# Design review of a nanobody against a bacterial ubiquitin-like domain-containing protein

Target, a bacterial ubiquitin-like domain-containing protein: MNQHQHDSQNKMHLTILVDGIPKEEDFVSNLKVEEVIKMLLPPGEKQNWEKYILSDRENKLDTSKSLEDNGVKENDVLSLTQKDGGGGHLDF

Starting nanobody, numbered sequentially along the chain: EVQLVESGGGLVQPGGSLRLSCAASGVTFDIYLMGWFRQAPGKGREFVATHGRVGGSYRTNYADSVKGRFTISRDNAGNSVYLQMNSLRAEDTAVYYCLFIPYAADPSDKLYLYWGQGTQVTVSS

Backbone model:
Amino acid sequence: MNQHQHDSQNKMHLTILVDGIPKEEDFVSNLKVEEVIKMLLPPGEKQNWEKYILSDRENKLDTSKSLEDNGVKENDVLSLTQKDGGGGHLDF
Amino acid sequence: EVQLVESGGGLVQPGGSLRLSCAASGVTFDIYLMGWFRQAPGKGREFVATHGRVGGSYRTNYADSVKGRFTISRDNAGNSVYLQMNSLRAEDTAVYYCLFIPYAADPSDKLYLYWGQGTQVTVSS
Repeated sequence: MNQHQHDSQNKMHLTILVDGIPKEEDFVSNLKVEEVIKMLLPPGEKQNWEKYILSDRENKLDTSKSLEDNGVKENDVLSLTQKDGGGGHLDF
Repeated sequence: EVQLVESGGGLVQPGGSLRLSCAASGVTFDIYLMGWFRQAPGKGREFVATHGRVGGSYRTNYADSVKGRFTISRDNAGNSVYLQMNSLRAEDTAVYYCLFIPYAADPSDKLYLYWGQGTQVTVSS
């Protein structure tokens, strides 16, 4: 690669399980996980994004890193859950 | 340490039925969600069904394409999940993967997605 790689339109398709409900969306690969969490939350909950964990098969994702820097790949399935003991869920 | 073993796939005629099973071993905690995804050749993974207990309520979800034809269930005595597939169609042909998500009492680090190896379902027209 020359000076830059794919700096635009480099998207990946993901399925995010929220309380067993699949949400399928395309995300820009270099998008921070923090922003992905905010995008998945309803408007009144976005400010509470730190209460949530986005996980893949083996790890919770580092929210300060991008999807691609966390090793997330095209067509991965992730899980969004609250940190507060497994009793919470999103009705949306 | 957690292993998922799938069975019940095979070749079936349109309109036929199959029952898929997925048994988990090495699980030392409650199962939060169980489910099935499928993948046809050259396509991405497609949601089929999930079942689990969240916040004291059971939640069961199906893809629109399988509603009324497929039923997810679990063995209350063990760590097994089933998918009863009726009225099968050619478009149901795929590798079917089971999915377990453990329940975590400590929400900070304990949720993982565990996948089975897949079982082939072929509906021949």

Every structure and binding effect described here is computed, not measured.

1. The T50I/L99R candidate looks, in prediction, like a worse binder than its parent, the best design so far and at this point the starting one. It cannot be placed reliably on the target. Isoleucine lacks the hydroxyl with which CDR2's T50 can hydrogen-bond to the target's G20 backbone, and arginine brings charge to a CDR3 position that grazes the hydrophobic target L17. Either could be responsible.

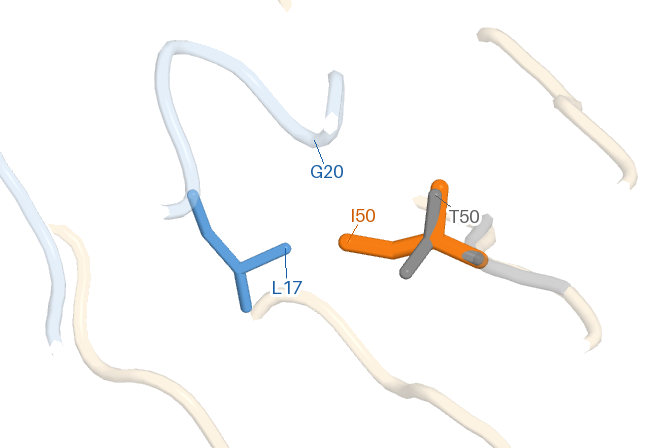
T50I overlaid on the parent's pose near target L17 and G20, with the old side chain gray, the new one orange and target residues blue. In every panel, a dashed line is a polar contact in that particular model; the description keeps to bonds found in a majority of the models.

2. R59Y/L99N is predicted to be probably affinity-reducing. In CDR2, Y59 rests against target D19, which R59 only brushes, while the polar N99 gives up leucine's light contact with target L17. The binder adopts a different pose, so neither local change clearly explains the result.

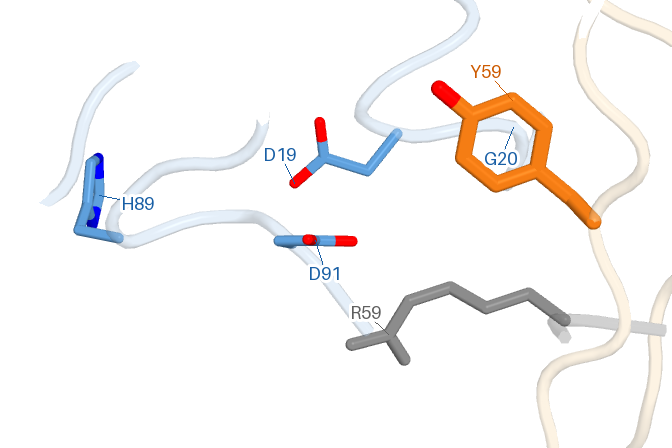
R59Y with target D19, G20, H89 and D91.

3. Given I101T/Y112W, both in CDR3, binding is expected to diminish. No dependable pose emerges. The parent's Y112 lies along target R57, E58 and N59, where a larger indole may fit poorly, and threonine reduces the hydrophobic surface that I101 offers at the edge of target L17 and S79.

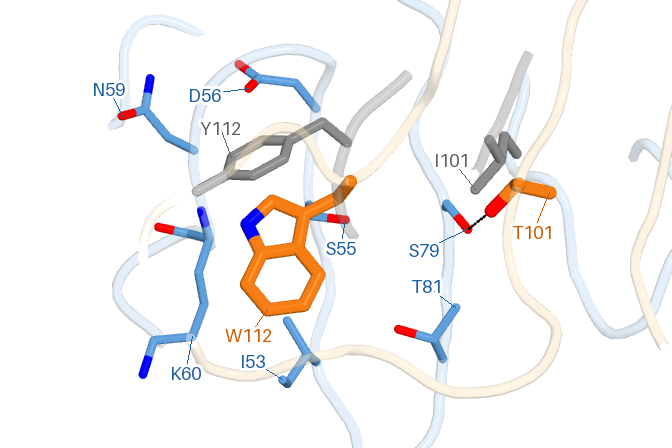
Y112W and I101T with target I53, S55, D56, N59, K60, S79 and T81.

4. The R53E/A104G candidate is modelled as a better binder than the parent. CDR2 position 53 makes no persistent target contact with either charge, and CDR3's G104 gains only a glancing touch on target G85. The pose shifts, but the contacts do not explain the gain. Both mutations pass into the new parent.

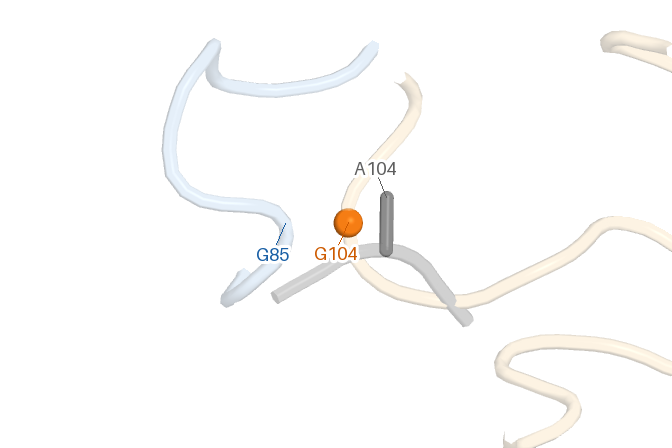
A104G with target G85.

5. L111I is predicted to be strongly affinity-reducing. In CDR3, L111 sits against target R57 and E58, which isoleucine only skims. Binder L113 gains contact with target V77, but framework F37 loses target L17. Since the two side chains are isomers, shape is the likely issue: branching nearer the backbone may spoil the fit.

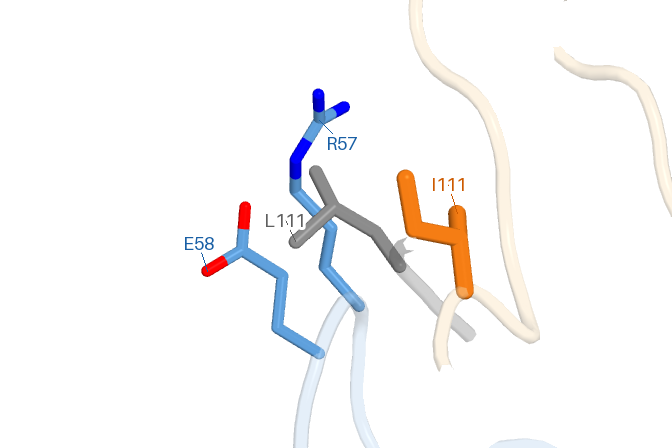
L111I with target R57 and E58.

6. With L113Y, the model expects greatly diminished binding. The parent's L113, in CDR3, nestles against target D56 and R57, whereas the candidate has no credible bound arrangement. A long, rigid aromatic ring may not fit the space that leucine occupies.

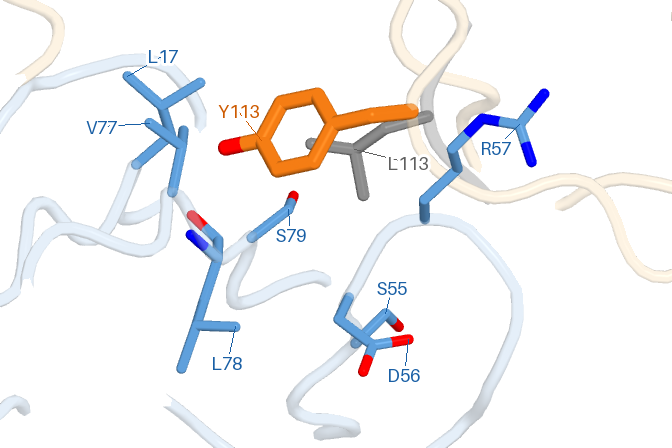
L113Y overlaid on the parent's pose, with target L17, S55, D56, R57, V77, L78 and S79.

7. G52Y/G104Y looks like a better binder than the parent in the model. CDR2's G52 has no lasting target contact, but Y52 covers target D19 and G20 and hydrogen-bonds to the D19 backbone, while binder L33 loses its contact with G20. Y104 merely grazes target G85, as glycine does. Y52 is the likelier contributor, though it is not tested alone, and both mutations carry forward.

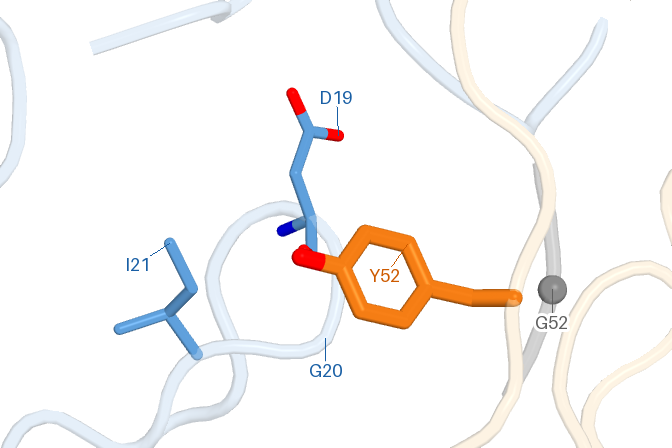
G52Y with target D19, G20 and I21.

8. The prediction for I101Q is a large loss of affinity. The light contact at this position moves from target L17 and S79 to S79 and T81. Binder D109 gains a salt bridge to target K60, but binder Y112 loses its backbone hydrogen bond to target R57 and its contact with N59, and binder L113 leaves target S55. This suggests that I101 helps position CDR3 despite touching little of the target.

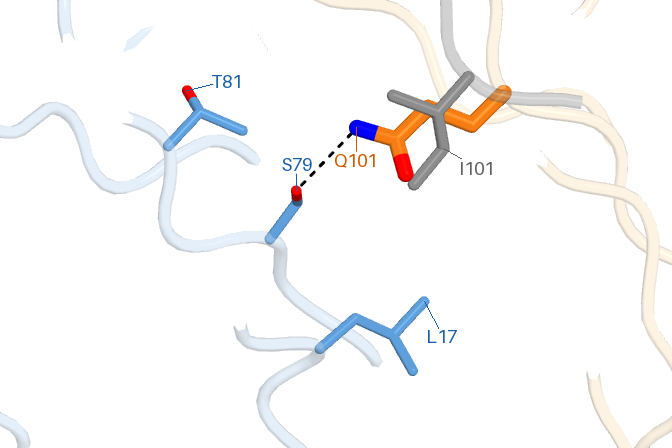
I101Q with target L17, S79 and T81.

9. Given Y32F/Y112T, expected binding falls sharply. The parent's Y112 spans target I53, S55 and E58 through K60, with a backbone hydrogen bond to R57, and the small T112 keeps none of this. In a different pose, CDR1 position 32 moves from target G87 to L17, R57 and V77. Losing the broad ring at 112 is a plausible cause, although Y32F also removes a hydroxyl.

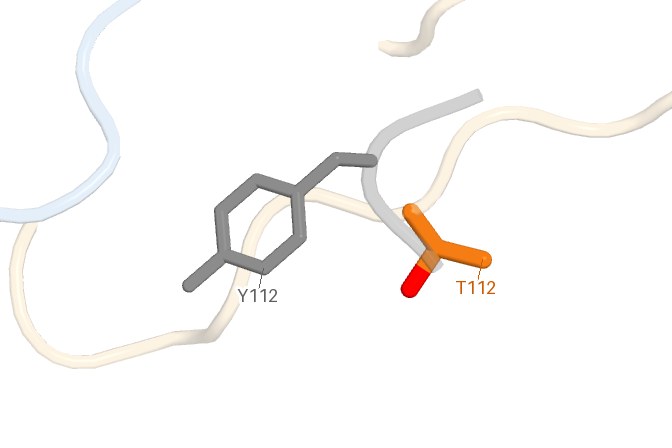
Y112T with the old binder laid onto the new pose, and no target residue near enough to draw.

10. The L113V candidate appears a far worse binder than the parent in prediction. L113 now contacts target S55, D56, R57 and V77, and with valine the model cannot settle on a pose. Together with L113Y, this points to a site that needs leucine's reach and shape, beyond simple hydrophobicity.

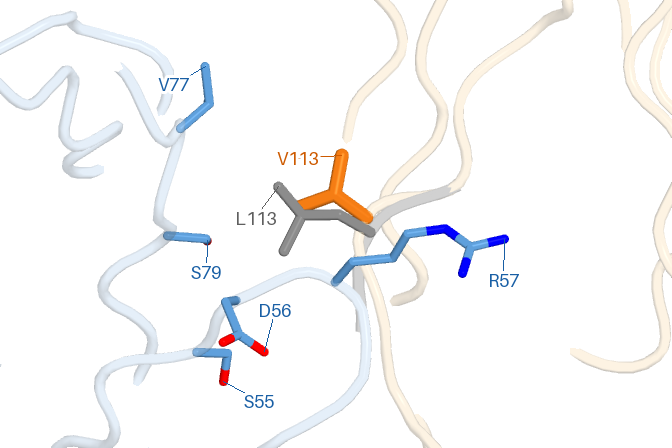
L113V overlaid on the parent's pose, with target S55, D56, R57, V77 and S79.

11. R59Y/L113Y is computed to be strongly affinity-reducing. Again the placement is uncertain. Binder R59 makes no regular target contact in the parent, whereas L113 is closely surrounded by the target. L113Y alone gives a similar outcome in an earlier parent, so it is probably sufficient here.

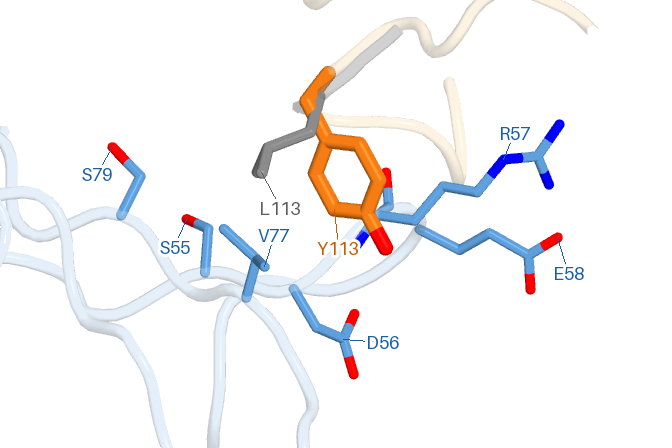
L113Y overlaid on the parent's pose, with target S55, D56, R57, E58, V77 and S79.

12. For T50L/E53Q, the model expects much weaker binding. L50 touches target P22 in place of threonine's contact and hydrogen bond with G20, and Q53 loses glutamate's faint contact with target G87. Binder Y52 also loses its hydrogen bond to target D19, and binder F37 leaves target L17. As with T50I, a nonpolar side chain seems ill suited to facing the target's backbone, though neither mutation is isolated.

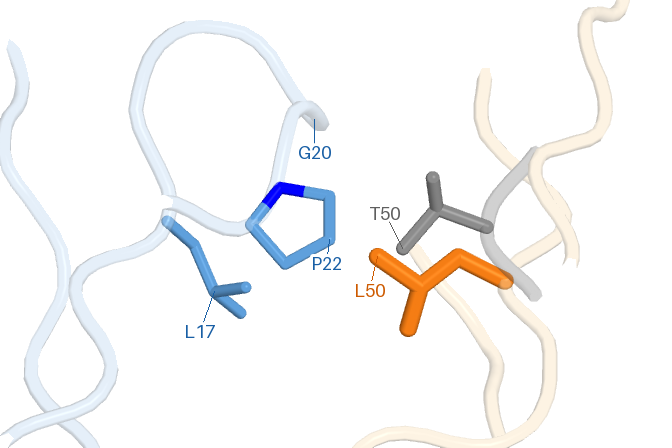
T50L with target L17, G20 and P22.

13. Y32L/E53R looks far worse than the parent as a predicted binder. Both positions lose touch with target G87, and the pose shifts. Binder P107 reaches target K83 and D84, but target R57 loses its contact with binder L111 and its backbone bond with binder Y112. Framework R45 also comes close to target R57, a potentially repulsive pairing of like charges.

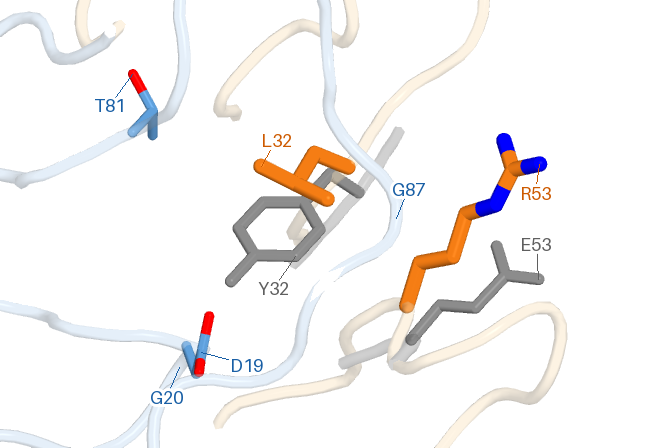
Y32L and E53R with target D19, G20, T81 and G87.

14. V54S is predicted to be affinity-enhancing. In this parent, CDR2's V54 has no consistent target contact, whereas serine hydrogen-bonds to target D19. A small hydroxyl-bearing side chain suits an acidic neighbor, and the new bond probably accounts for the gain. This candidate becomes the parent.

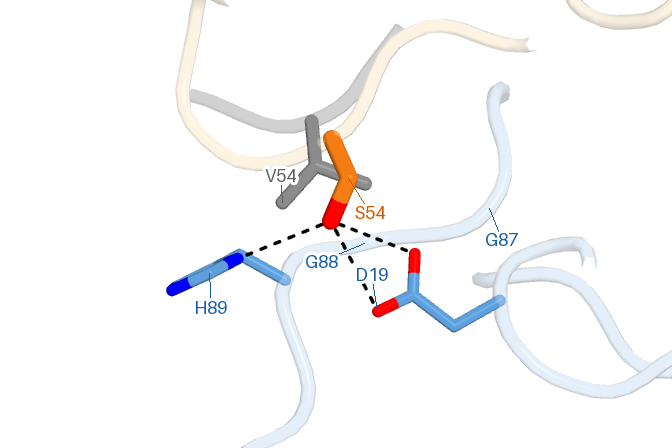
V54S with target D19, G87, G88 and H89.

15. Given Y32S/T50L, binding is expected to be greatly diminished. No trustworthy pose results. In the parent, Y32 and T50 both hydrogen-bond to the target's G20 backbone, and Y32 also leans on target G87. Serine is probably too short to replace tyrosine, and leucine has no polar group, so both bonds are put at risk.

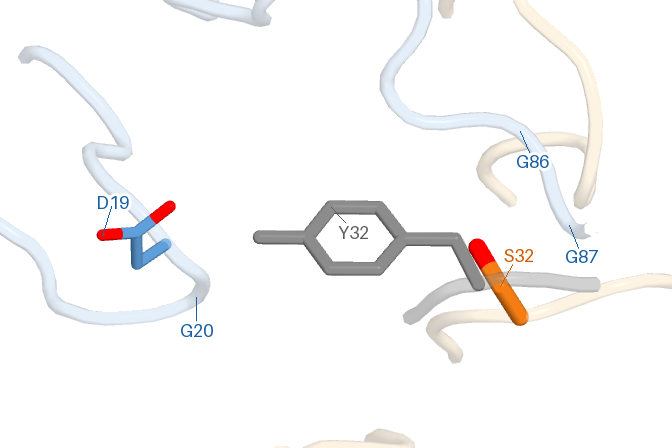
Y32S with target D19, G20, G86 and G87.

16. The S54D/R59N candidate is modelled as a much worse binder than the parent. D54 loses serine's hydrogen bond to target D19, plausibly because the two carboxylates repel. Binder position 59 stays off the target with either residue. Farther away, binder L113 loses its backbone hydrogen bond to target R57.

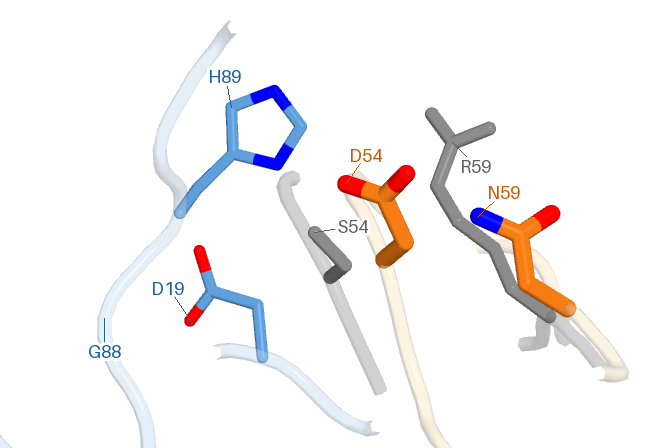
S54D and R59N with target D19, G88 and H89.

17. The computed effect of G55Y is reduced affinity. CDR2's G55 hydrogen-bonds through its backbone to target H89, while tyrosine finds no steady partner. Binder Y32 and Y103 also lose target G87 and G86, respectively. Glycine may allow a loop shape or close approach that helps hold the target's glycine-rich tail.

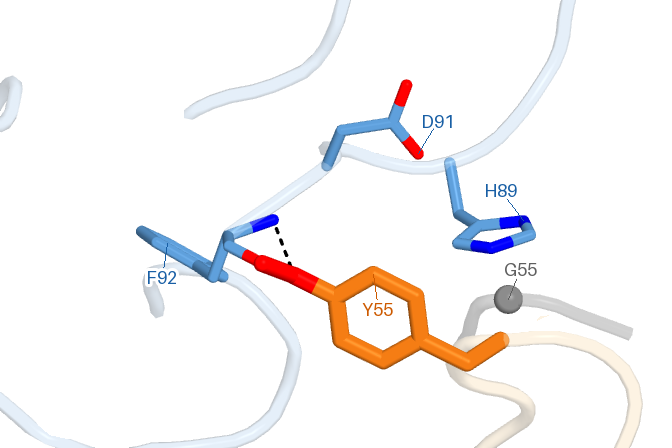
G55Y with target H89, D91 and F92.

18. With Y52H/A105I, the model expects a large drop in binding. H52 keeps the hydrogen bond to the target's D19 backbone and the contact with G20, but no longer lies against D19. In CDR3, I105 loses alanine's contact with target K83. The bond from binder S54 to target D19 disappears, as do the tail contacts of binder Y32 and Y103. Either the smaller ring at 52 or the added bulk at 105 could be the cause.

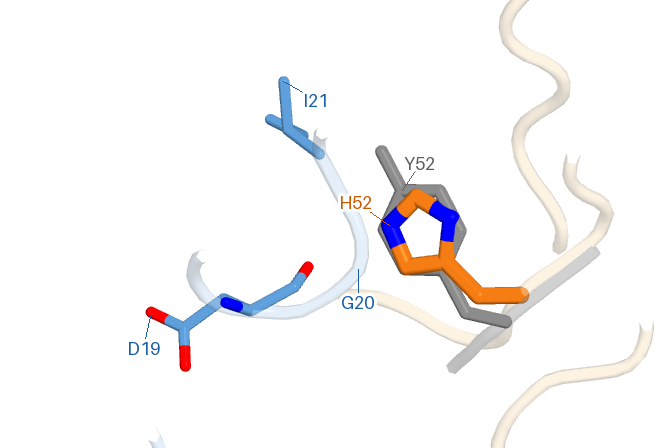
Y52H with target D19, G20 and I21.

19. L33S/Y52S looks, in prediction, like a far worse binder than the parent. The model finds no convincing placement. The serines replace CDR1's hydrophobic contact with target L17 and the ring that covers target D19 and G20, probably leaving too little surface to hold this region.

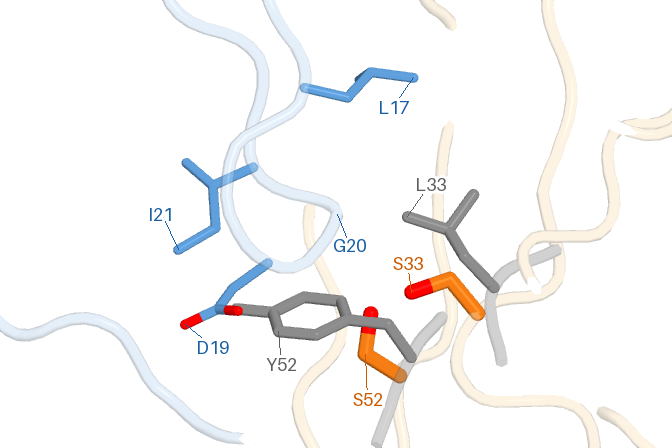
Y52S and L33S with target L17, D19, G20 and I21.

The best design is candidate 14, which carries G52Y/R53E/V54S/A104Y relative to the start. It is predicted to bind far better than the starting nanobody, with a confidently modelled interface.

Final sequence: EVQLVESGGGLVQPGGSLRLSCAASGVTFDIYLMGWFRQAPGKGREFVATHYESGGSYRTNYADSVKGRFTISRDNAGNSVYLQMNSLRAEDTAVYYCLFIPYYADPSDKLYLYWGQGTQVTVSS

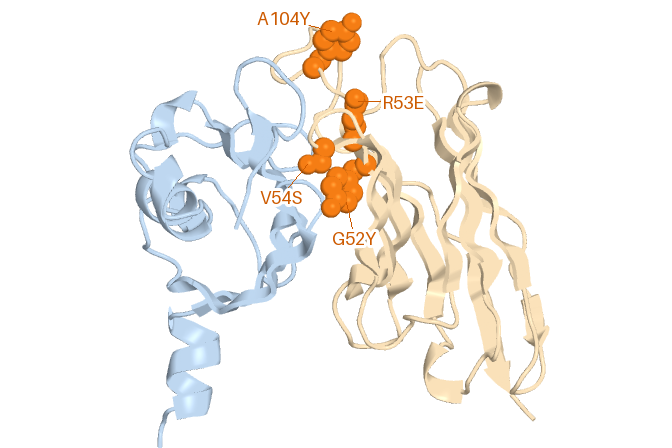
The final complex, with the target pale blue, the binder pale orange and side chains that differ from the start as orange spheres.

The predictions favor a binder that holds two target loops and the hydrophobic surface between them. At the target's D19–G20 loop, they favor hydroxyl-bearing side chains: binder Y32 and T50 bond to the G20 backbone, Y52 supplies a ring and a bond to the D19 backbone, and the small S54 bonds to D19. Along target I53 to K60, they favor the broad ring of Y112 flanked by leucines at 111 and 113. Binder Y112 and L113 make backbone hydrogen bonds to target R57, with I101 apparently supporting the loop.

Between these sites, binder L33, F37, F47 and W115 cover target T15, L17, P22 and V77, although the framework residues are not varied here. At the edges, binder G55 and Y103 engage the target's tail, A105 meets target K83, and D106 forms a salt bridge with target K60.

The clearest changes to avoid, each tested alone, are isoleucine at 111, valine or tyrosine at 113, glutamine at 101 and tyrosine at 55. Paired mutations also argue, less directly, against a nonpolar residue at 50, an acid at 54, and replacing the tyrosines at 32, 52 or 112.